The starting design was a 79-residue helical minibinder that lay against the endoribonuclease YbeY from Alphaproteobacteria, touching it mainly through the second helix, the loop before it and the C-terminal end. All structures and binding effects described here were predicted, and none was measured.

Target sequence: MIEIITDDKLGLEETEIKSHIKNVLTFAIQELKPNLLKNPFYLSVLITNNFEISKINLKYRNKNLPTNVLSFPLDEERMIFDEIPSKILGDIVLSLEKIKIESIELNKPFNNHLTHILIHGLLHLLGYNHQNDKEAEIMERFETNILSKLSIPAPYN

Starting design: MLLTKEEVEAIAEEYMEKFAEKMKKKHPGIPERTIELLFRNFFLHFFKKSGGTLADLLAAIDKAMKELEKFLNSVGAYQ

A model of the two together, with the target as the first chain:
């Protein structure tokens, strides 16, 4: 199950944005870890703004500034249980305000940039990172491959 | 004395709701629903191995809260 939570009213776009997020994440999970879709799972997406995500970024990363996405992976290996009824992947926090600003700055369609950020956030929930050039290359390759299947140009040149 | 399934669920749910509300304040990046689902996993793990008395139920709840809080304190954020 993918649960989408909003801090503020999104207006007339709310249903469309929530549907798009669910569709993107479901497609990406099918591509990356199809076995997850065969059993009960949970992840959440919190849609918020620059002010709220800045506070979260300060709490967890000691940076008092907005970011487009924060991912909170729940590492299964740190749970000392031999059986879990439902796999809980973790949580993604999005600032649509930041993503919209970035899409304008990068001259990209909003939905294309949002789609890329969602895939990036999901990869973190699945245990990927980009702390060095090799890790970054692996993540960027997964992102580019999935985006290509959605007819979205590669975000890295 | 053994508890019914309904009694177990009612008591555990009350503690879960109070715990999740408290933990959400400490962990703003993690929604209350995520914490409730995690609590269910921890609680079922400890209670399933018990004898099913009220004392067993309260002990399983207490252990679930303690272990889940330790786990939540270890959660990081990634950009």
């Amino acid at each position: 199950m993918i649960e989408i939570i909003t801090d503020d009213k999104l207006g007339l776009e709310e249903t469309e944005i929530k549907s798009h997020i669910k569709n993107v994440l479901t497609f990406a999970i099918q591509e990356l870890k199809p076995n997850l879709l065969k059993n009960p799972f949970y992840l959440s997406v919190l849609i918020t703004n620059n002010f709220e995500i800045s506070k979260i970024n300060l709490k967890y990363r000691n940076k008092n500034l907005p970011t487009n996405v924060l991912s909170f992976p729940l590492d299964e290996e740190r749970m000392i249980f031999d059986e879990i009824p439902s796999k809980i992947l973790g949580d993604i926090v999005l600032s649509l305000e930041k993503i919209k600003i970035e899409s304008i700055e990068l001259n990209k369609p909003f939905n294309n940039h949002l789609t890329h950020i969602l895939i990036h956030g999901l990869l973190h929930l699945l245990g990927y990172n980009h702390q060095n050039d090799k890790e970054a290359e692996i993540m960027e390759r997964f992102e580019t491959n999935i985006l290509s299947k959605l007819s979205i140009p590669a975000p890295y040149n | 004395m053994l508890l019914t399934k309904e009694e177990v669920e009612a008591i555990a749910e009350e503690y879960m709701e109070k715990f999740a509300e408290k933990m959400k304040k400490k962990h703003p990046g993690i929604p209350e629903r995520t914490i409730e689902l995690l609590f269910r996993n921890f609680f079922l793990h400890f209670f399933k191995k018990s004898g099913g008395t009220l004392a067993d139920l309260l002990a399983a709840i207490d252990k679930a809260m303690k272990e889940l809080e330790k786990f939540l304190n270890s959660v990081g954020a990634y950009q």

The binder's first loop reached the target's Lys59, Tyr60 and Asp91. Helix 2 ran along the target's Tyr42, Leu74, Phe81 and Ile88. In the binder's tail, Tyr78 paired backbone to backbone with the target's Ser71, and the backbone of Gln79 hydrogen-bonded to the target's His120, His124 and His130.

In trial 1, P28R/H45K/S74R/A77I was judged likely to be highly detrimental to binding relative to the running best, then the starting design. The variant could not be placed reliably. The binder's Ala77 had nestled against the target's Tyr60, Arg61 and Phe72, where branched isoleucine may not fit. The new arginines also replaced residues near the target's Lys59 and Arg78, so charge repulsion was another possibility.

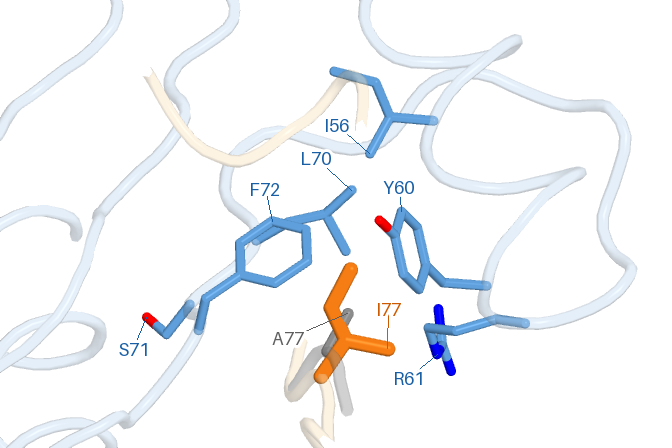
A77I near the target's Tyr60, Arg61 and Phe72, with the old side chain gray, the new one orange and target residues blue. These views use one predicted model apiece and draw its polar contacts as dashes; some don't hold up in repeat predictions, and the text doesn't count them.

Introducing H27F/N41H/D62E/Q79P in trial 2 was predicted to raise binding, and this variant became the running best. The binder's Asn41 had touched only the target's Ile84, whereas the histidine ring also covered Phe81, Pro85 and Ile88. Binder Pro79 gave up glutamine's hydrogen bonds to the target's Arg61 and Thr67 but kept the backbone bonds to the histidines. Binder Phe27 only grazed the target, and Glu62 stayed clear. Broader nonpolar contact and a stiffer tail may both have helped.

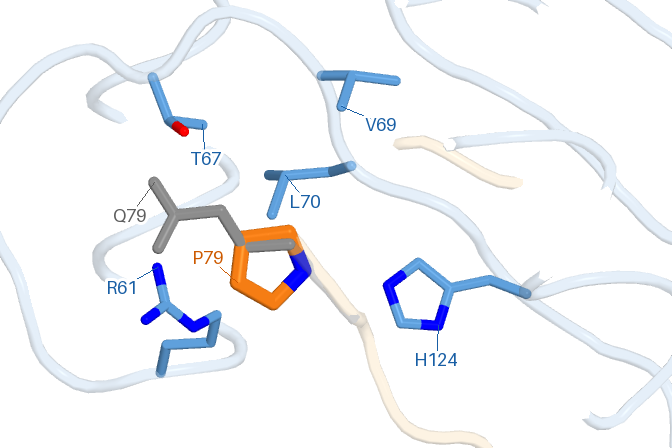
Q79P beside the target's Arg61, Thr67 and His124.

According to the prediction for trial 3, F27M/P28I/R33Y bound far worse than the running best. Binder Ile28 lost proline's backbone hydrogen bond to the target's Tyr60, Tyr33 lost arginine's contact with the target's Tyr42, and Met27 made no lasting contact. Proline may have held the loop in a useful shape.

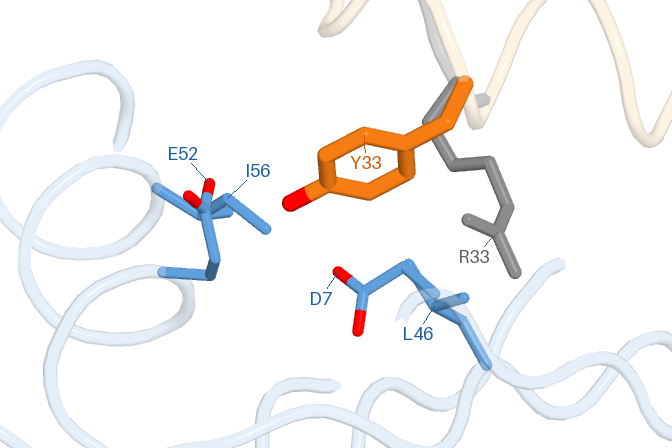
R33Y, with the old binder laid onto the new pose, and the target's Asp7, Leu46, Glu52 and Ile56.

Applied in trial 4, T34Y/F71H/G76S/Y78W was predicted to be very damaging to binding. Binder Tyr34 reached the target's Tyr42 and Ile88 but forfeited threonine's hydrogen bond to the target's Asp91. Binder His71 put a more polar ring against the target's hydrophobic Leu74 and Met79. Binder Trp78 added contact with the target's Gln131, and Ser76 stayed marginal. The extra reach apparently did not repay the poorer chemical match.

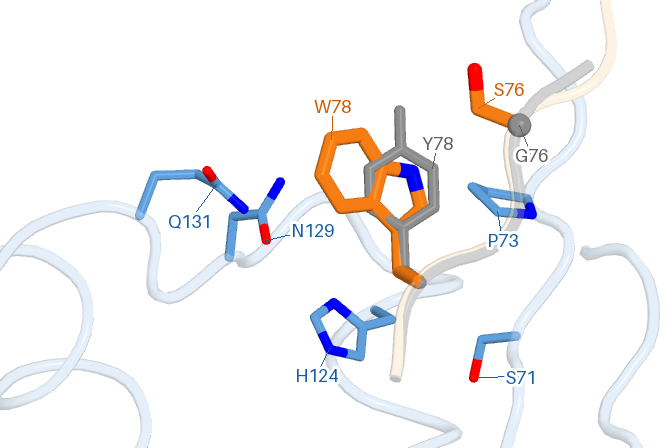
Y78W/G76S near the target's Ser71, Pro73, His124, Asn129 and Gln131.

In terms of predicted binding, G29Q/L38M/P79H in trial 5 was a large step backward and yielded no dependable complex. The binder's Gly29 had skimmed the target's Ile56, Phe72 and Asp91, perhaps leaving little room for a side chain. The fit of binder Leu38 against the target's Leu74 and Ile88, or of the tail, could also have been disturbed.

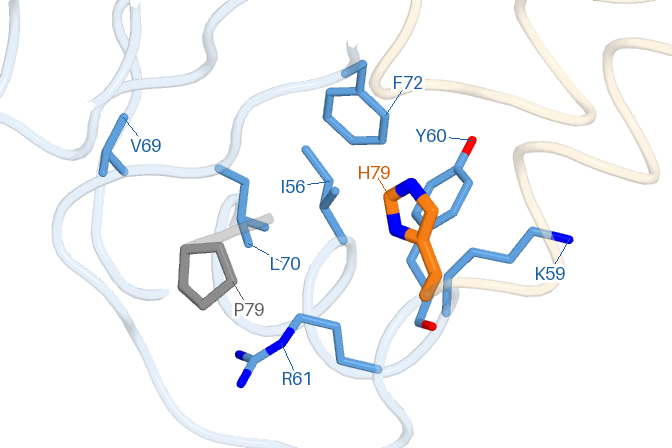
P79H, laid onto the earlier design's pose, near the target's Tyr60, Arg61 and Phe72.

The K5E/H41Y/V75I/P79N mutations of trial 6 left predicted affinity about the same, and the running best stayed. Binder Asn79 restored hydrogen bonds to the target's Arg61 and Thr67, while Tyr41 lost the target's Phe81. Binder Ile75 kept valine's partners, the target's Phe72 and Leu74, and Glu5 lay off the interface. Either each change was tolerated or gains and losses cancelled.

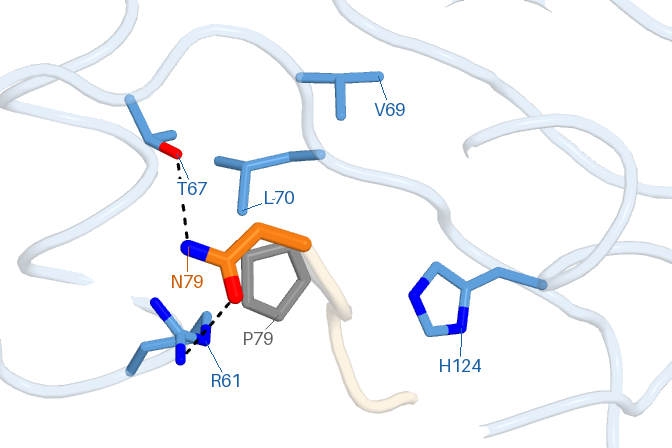
P79N beside the target's Arg61, Thr67 and His124.

In trial 7, K26V/F27Y/P79F looked likely to harm binding severely, and no trustworthy arrangement emerged. The binder's Lys26 and Phe27 had only brushed the target's Lys59 and Tyr60, whereas its Pro79 had sat against the target's Arg61 and histidines. As in trial 5, an aromatic ring may have been too bulky there.

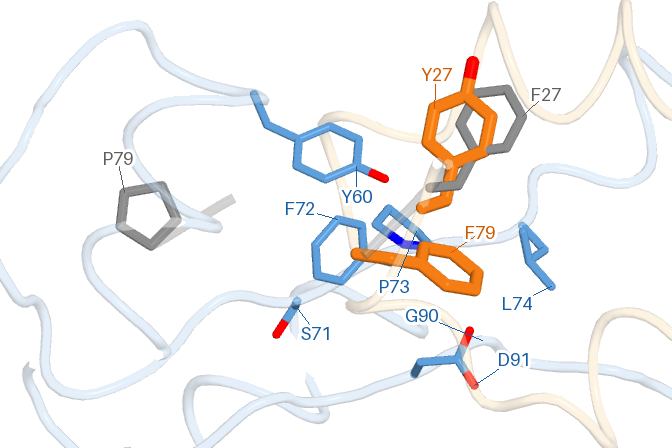
P79F/F27Y, laid onto the earlier design's pose, with the target's Tyr60, Phe72 and Asp91.

Introducing K26Y/I30N/R33H/P79I in trial 8 was expected to lower binding. Binder Asn30 traded isoleucine's contact with the target's Phe72 for a hydrogen bond to Asp91, and binder Pro28 lost its bond to the target's Tyr60. Binder Tyr26 gained a backbone bond to the target's Lys59, while His33 and Ile79 added contacts with the target's Glu3 and Thr67, respectively. Hydrogen bonds, which compete with water, may have been poor payment for lost hydrophobic contact.

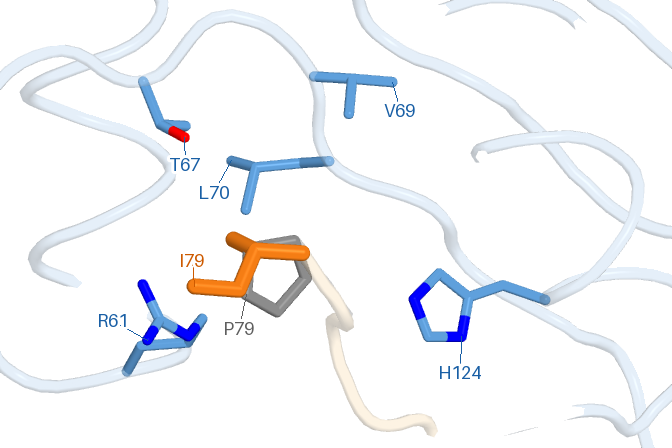
P79I beside the target's Arg61, Thr67 and His124.

According to the prediction for trial 9, E6A/P31A/K70E bound better, and it became the running best. The binder's Pro31 had rested on the target's Ile5 and Asp91. Alanine has the backbone NH that proline lacks, and its backbone now hydrogen-bonded to Asp91. Binder Lys26 also regained a backbone bond to the target's Lys59. Binder positions 6 and 70 made no steady contact, so P31A was the likeliest contributor, although it was not tested alone.

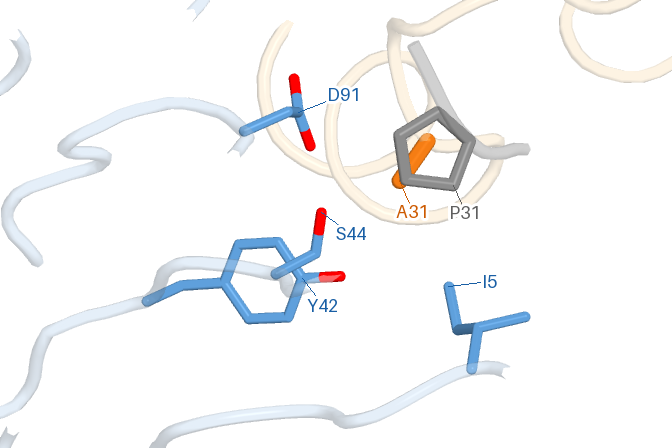
P31A near the target's Ile5, Tyr42, Ser44 and Asp91.

Applied to this new binder in trial 10, A31K/F71V/S74E/P79N was predicted to be strongly detrimental, leaving its position on the target uncertain. Valine could hardly replace the binder's Phe71 across the target's Leu74, Arg78 and Met79. Binder Glu74 offered a charge opposite to the target's Arg78 without rescuing the variant. P79N had been tolerated in trial 6, which cast more suspicion on the other mutations.

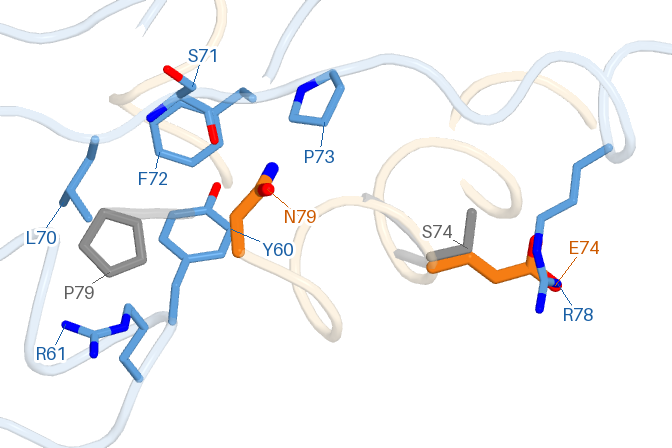
P79N/S74E, laid onto the earlier design's pose, with the target's Arg61, Phe72 and Arg78.

For predicted binding, A31K/F71W/S74A/V75I in trial 11 was a step backward. Binder Lys31 kept the backbone bond to the target's Asp91 and reached Ile5 and Ser44, while binder Trp71 added the target's Asp75 and a backbone bond to Arg78. However, binder Ala74 and Ile75 loosened their hold on the target's Arg78 and Phe72, respectively. The larger ring may have displaced its neighbors.

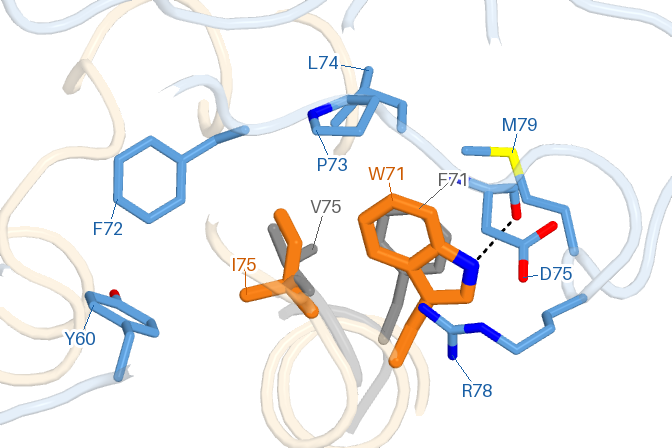
F71W/V75I near the target's Phe72, Leu74, Asp75, Arg78 and Met79.

The P28W/T34M/A77W mutations of trial 12 badly compromised predicted affinity, and the complex could not be modelled with confidence. Methionine could not reproduce the hydroxyl bond from the binder's Thr34 to the target's Asp91. Tryptophans replaced the binder's compact Pro28 and Ala77, both against the target's Tyr60, so crowding was also plausible.

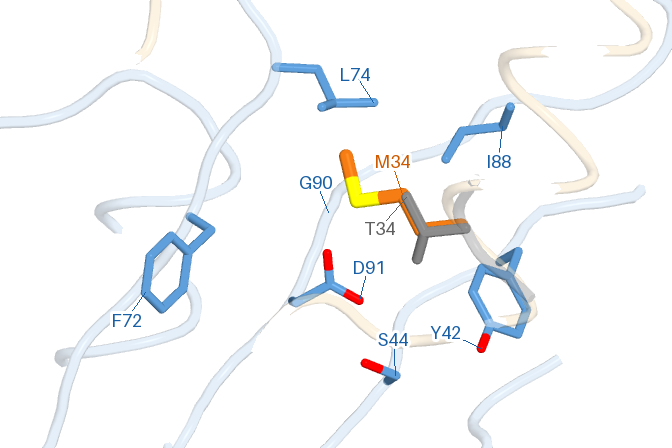
T34M, laid onto the earlier design's pose, near the target's Tyr42, Ile88 and Asp91.

In trial 13, L38R/K48R/V75A was likely detrimental to binding relative to the running best. Binder Arg38 kept the target's Leu74 but lost Ile88, and brought a charge to a hydrophobic patch. Binder Ala75, shorter than valine, no longer reached the target's Phe72. Binder Arg48, like lysine, scarcely met the target's Glu83. Thinner nonpolar contact probably explained the loss.

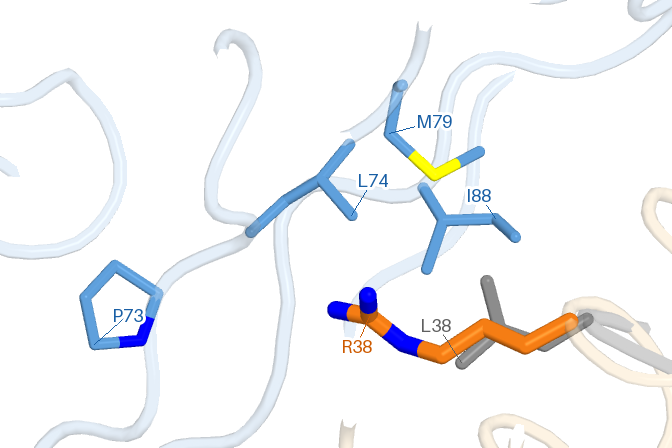
L38R near the target's Leu74, Met79 and Ile88.

Introducing K26R/L38M/H41A/Y78F in trial 14 was predicted to lower binding sharply, with no credible binding mode. H41A removed the ring that had covered the target's Phe81, Ile84 and Pro85. Y78F removed a hydroxyl from the ring lying by the target's His124 and Asn129. L38M recurred from trial 5, but its own effect remained unknown.

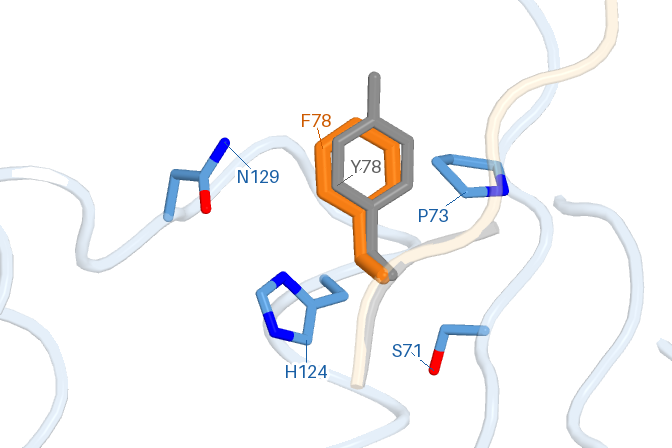
Y78F near the target's Ser71, Pro73, His124 and Asn129.

According to the prediction for trial 15, R33M/L37M/L38Y bound worse than the running best. Both new methionines kept their predecessors' contacts, including the target's Tyr42. Binder Tyr38 exchanged the target's Ile88 for Met79, suggesting that a flat ring did not fill the space as leucine had.

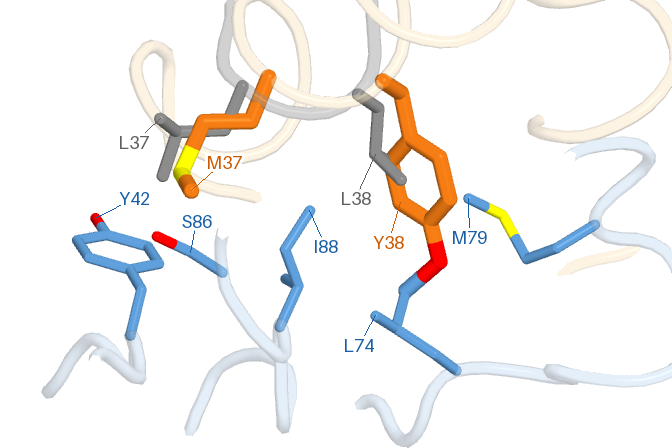
L38Y/L37M near the target's Tyr42, Leu74, Met79 and Ile88.

Applied in trial 16, P28K/I30Y/L38V was predicted to be very unfavorable for binding. Binder Lys28 lost proline's contacts with the target's Lys59 and Tyr60 and came close to the target's Lys55, which should repel it. Binder Val38 fell short of the target's Ile88, while Tyr30 kept the target's Phe72. New contacts from the binder's His41 evidently did not compensate.

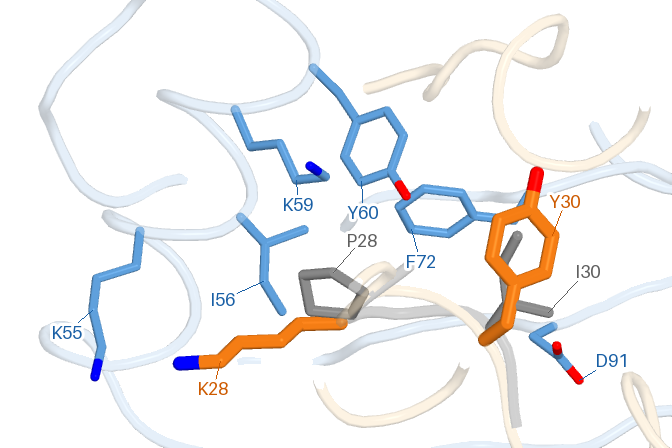
P28K/I30Y near the target's Lys55, Lys59, Tyr60 and Phe72.

In terms of expected binding, R33Y/L38F/F42V/A77Y in trial 17 was a major setback, without a reliable placement. F42V removed the binder ring that had met the target's Phe81. A77Y again enlarged the residue tucked against the target's Tyr60, Arg61 and Phe72, consistent with tight space there, though R33Y and L38F also altered contacting residues.

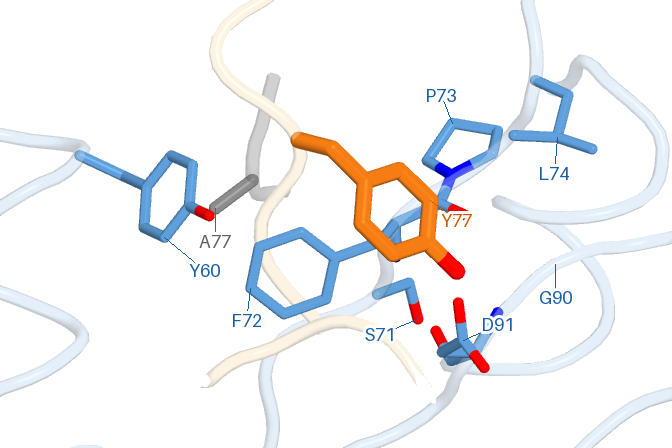
A77Y, laid onto the earlier design's pose, near the target's Tyr60, Ser71 and Phe72.

The F27I/A31K/K48R mutations of trial 18 greatly compromised predicted affinity. Yet binder Arg48 formed a salt bridge with the target's Glu83, Lys31 kept the backbone bond to the target's Asp91, and Ile27 remained peripheral. The binder's Ser74 and Ala77 did lose the target's Arg78 and Arg61, respectively, but the contacts did not explain so large a drop.

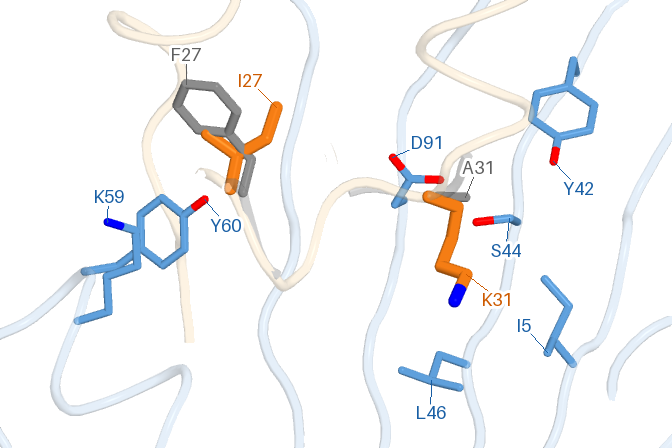
A31K/F27I near the target's Ile5, Lys59, Tyr60 and Asp91.

In trial 19, P28A/G29N/A31Q/L38A was likely to be highly detrimental to binding. Binder Asn29 gained a hydrogen bond to the target's Tyr60, and Gln31 kept the backbone bond to the target's Asp91. But binder Ala28 lost proline's bond to Tyr60, Ile30 left the target's Phe72, and Ala38 gave up leucine's hold on the target's Leu74 and Ile88. Those losses apparently dominated.

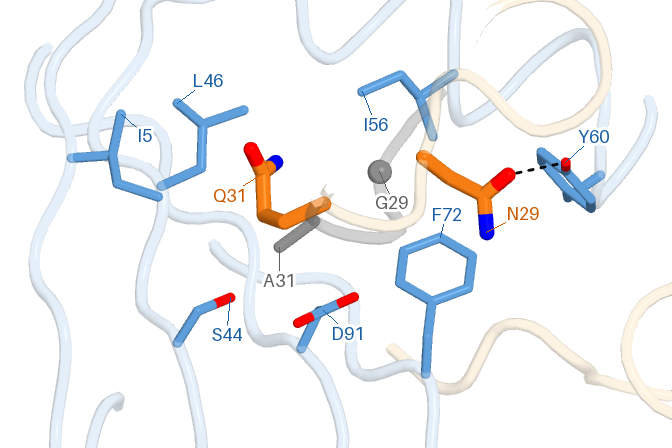
G29N/A31Q near the target's Ile5, Tyr60, Phe72 and Asp91.

The best design overall came from trial 9 and carried E6A/H27F/P31A/N41H/D62E/K70E/Q79P. It was predicted to bind far better than the start, with a confidently modelled interface.

Final design: MLLTKAEVEAIAEEYMEKFAEKMKKKFPGIAERTIELLFRHFFLHFFKKSGGTLADLLAAIEKAMKELEEFLNSVGAYP

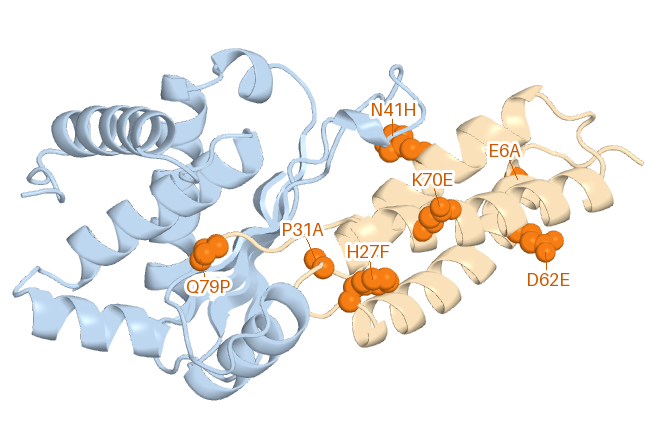
The final complex, with the target pale blue, the binder pale orange and side chains that differ from the start as orange spheres.

Because mutations always came in groups, the preferences at single positions remained inferences. In the binder's first loop, the predictions favored Pro28 and Gly29 near the target's Tyr60, hydrophobic Ile30 against its Phe72, and a small residue with a free backbone NH at position 31. That backbone and binder Thr34 supplied hydrogen bonds to the target's Asp91. Along helix 2, they favored Arg33 and Leu37 on the target's Tyr42, Leu38 spanning its Leu74 and Ile88, and rings at binder positions 41 and 42 over the patch around its Phe81.

Toward the binder's C-terminus, they favored Phe71 on the target's Leu74 and Met79, Val75 on its Phe72, a small Ala77, and Tyr78 paired with its Ser71. Proline or asparagine at binder position 79 preserved the backbone bonds to the target's histidines. The predictions argued against bulk at binder positions 77 and 79, positive charge at 28, replacing Leu38, and trading close hydrophobic fit for extra polar contacts.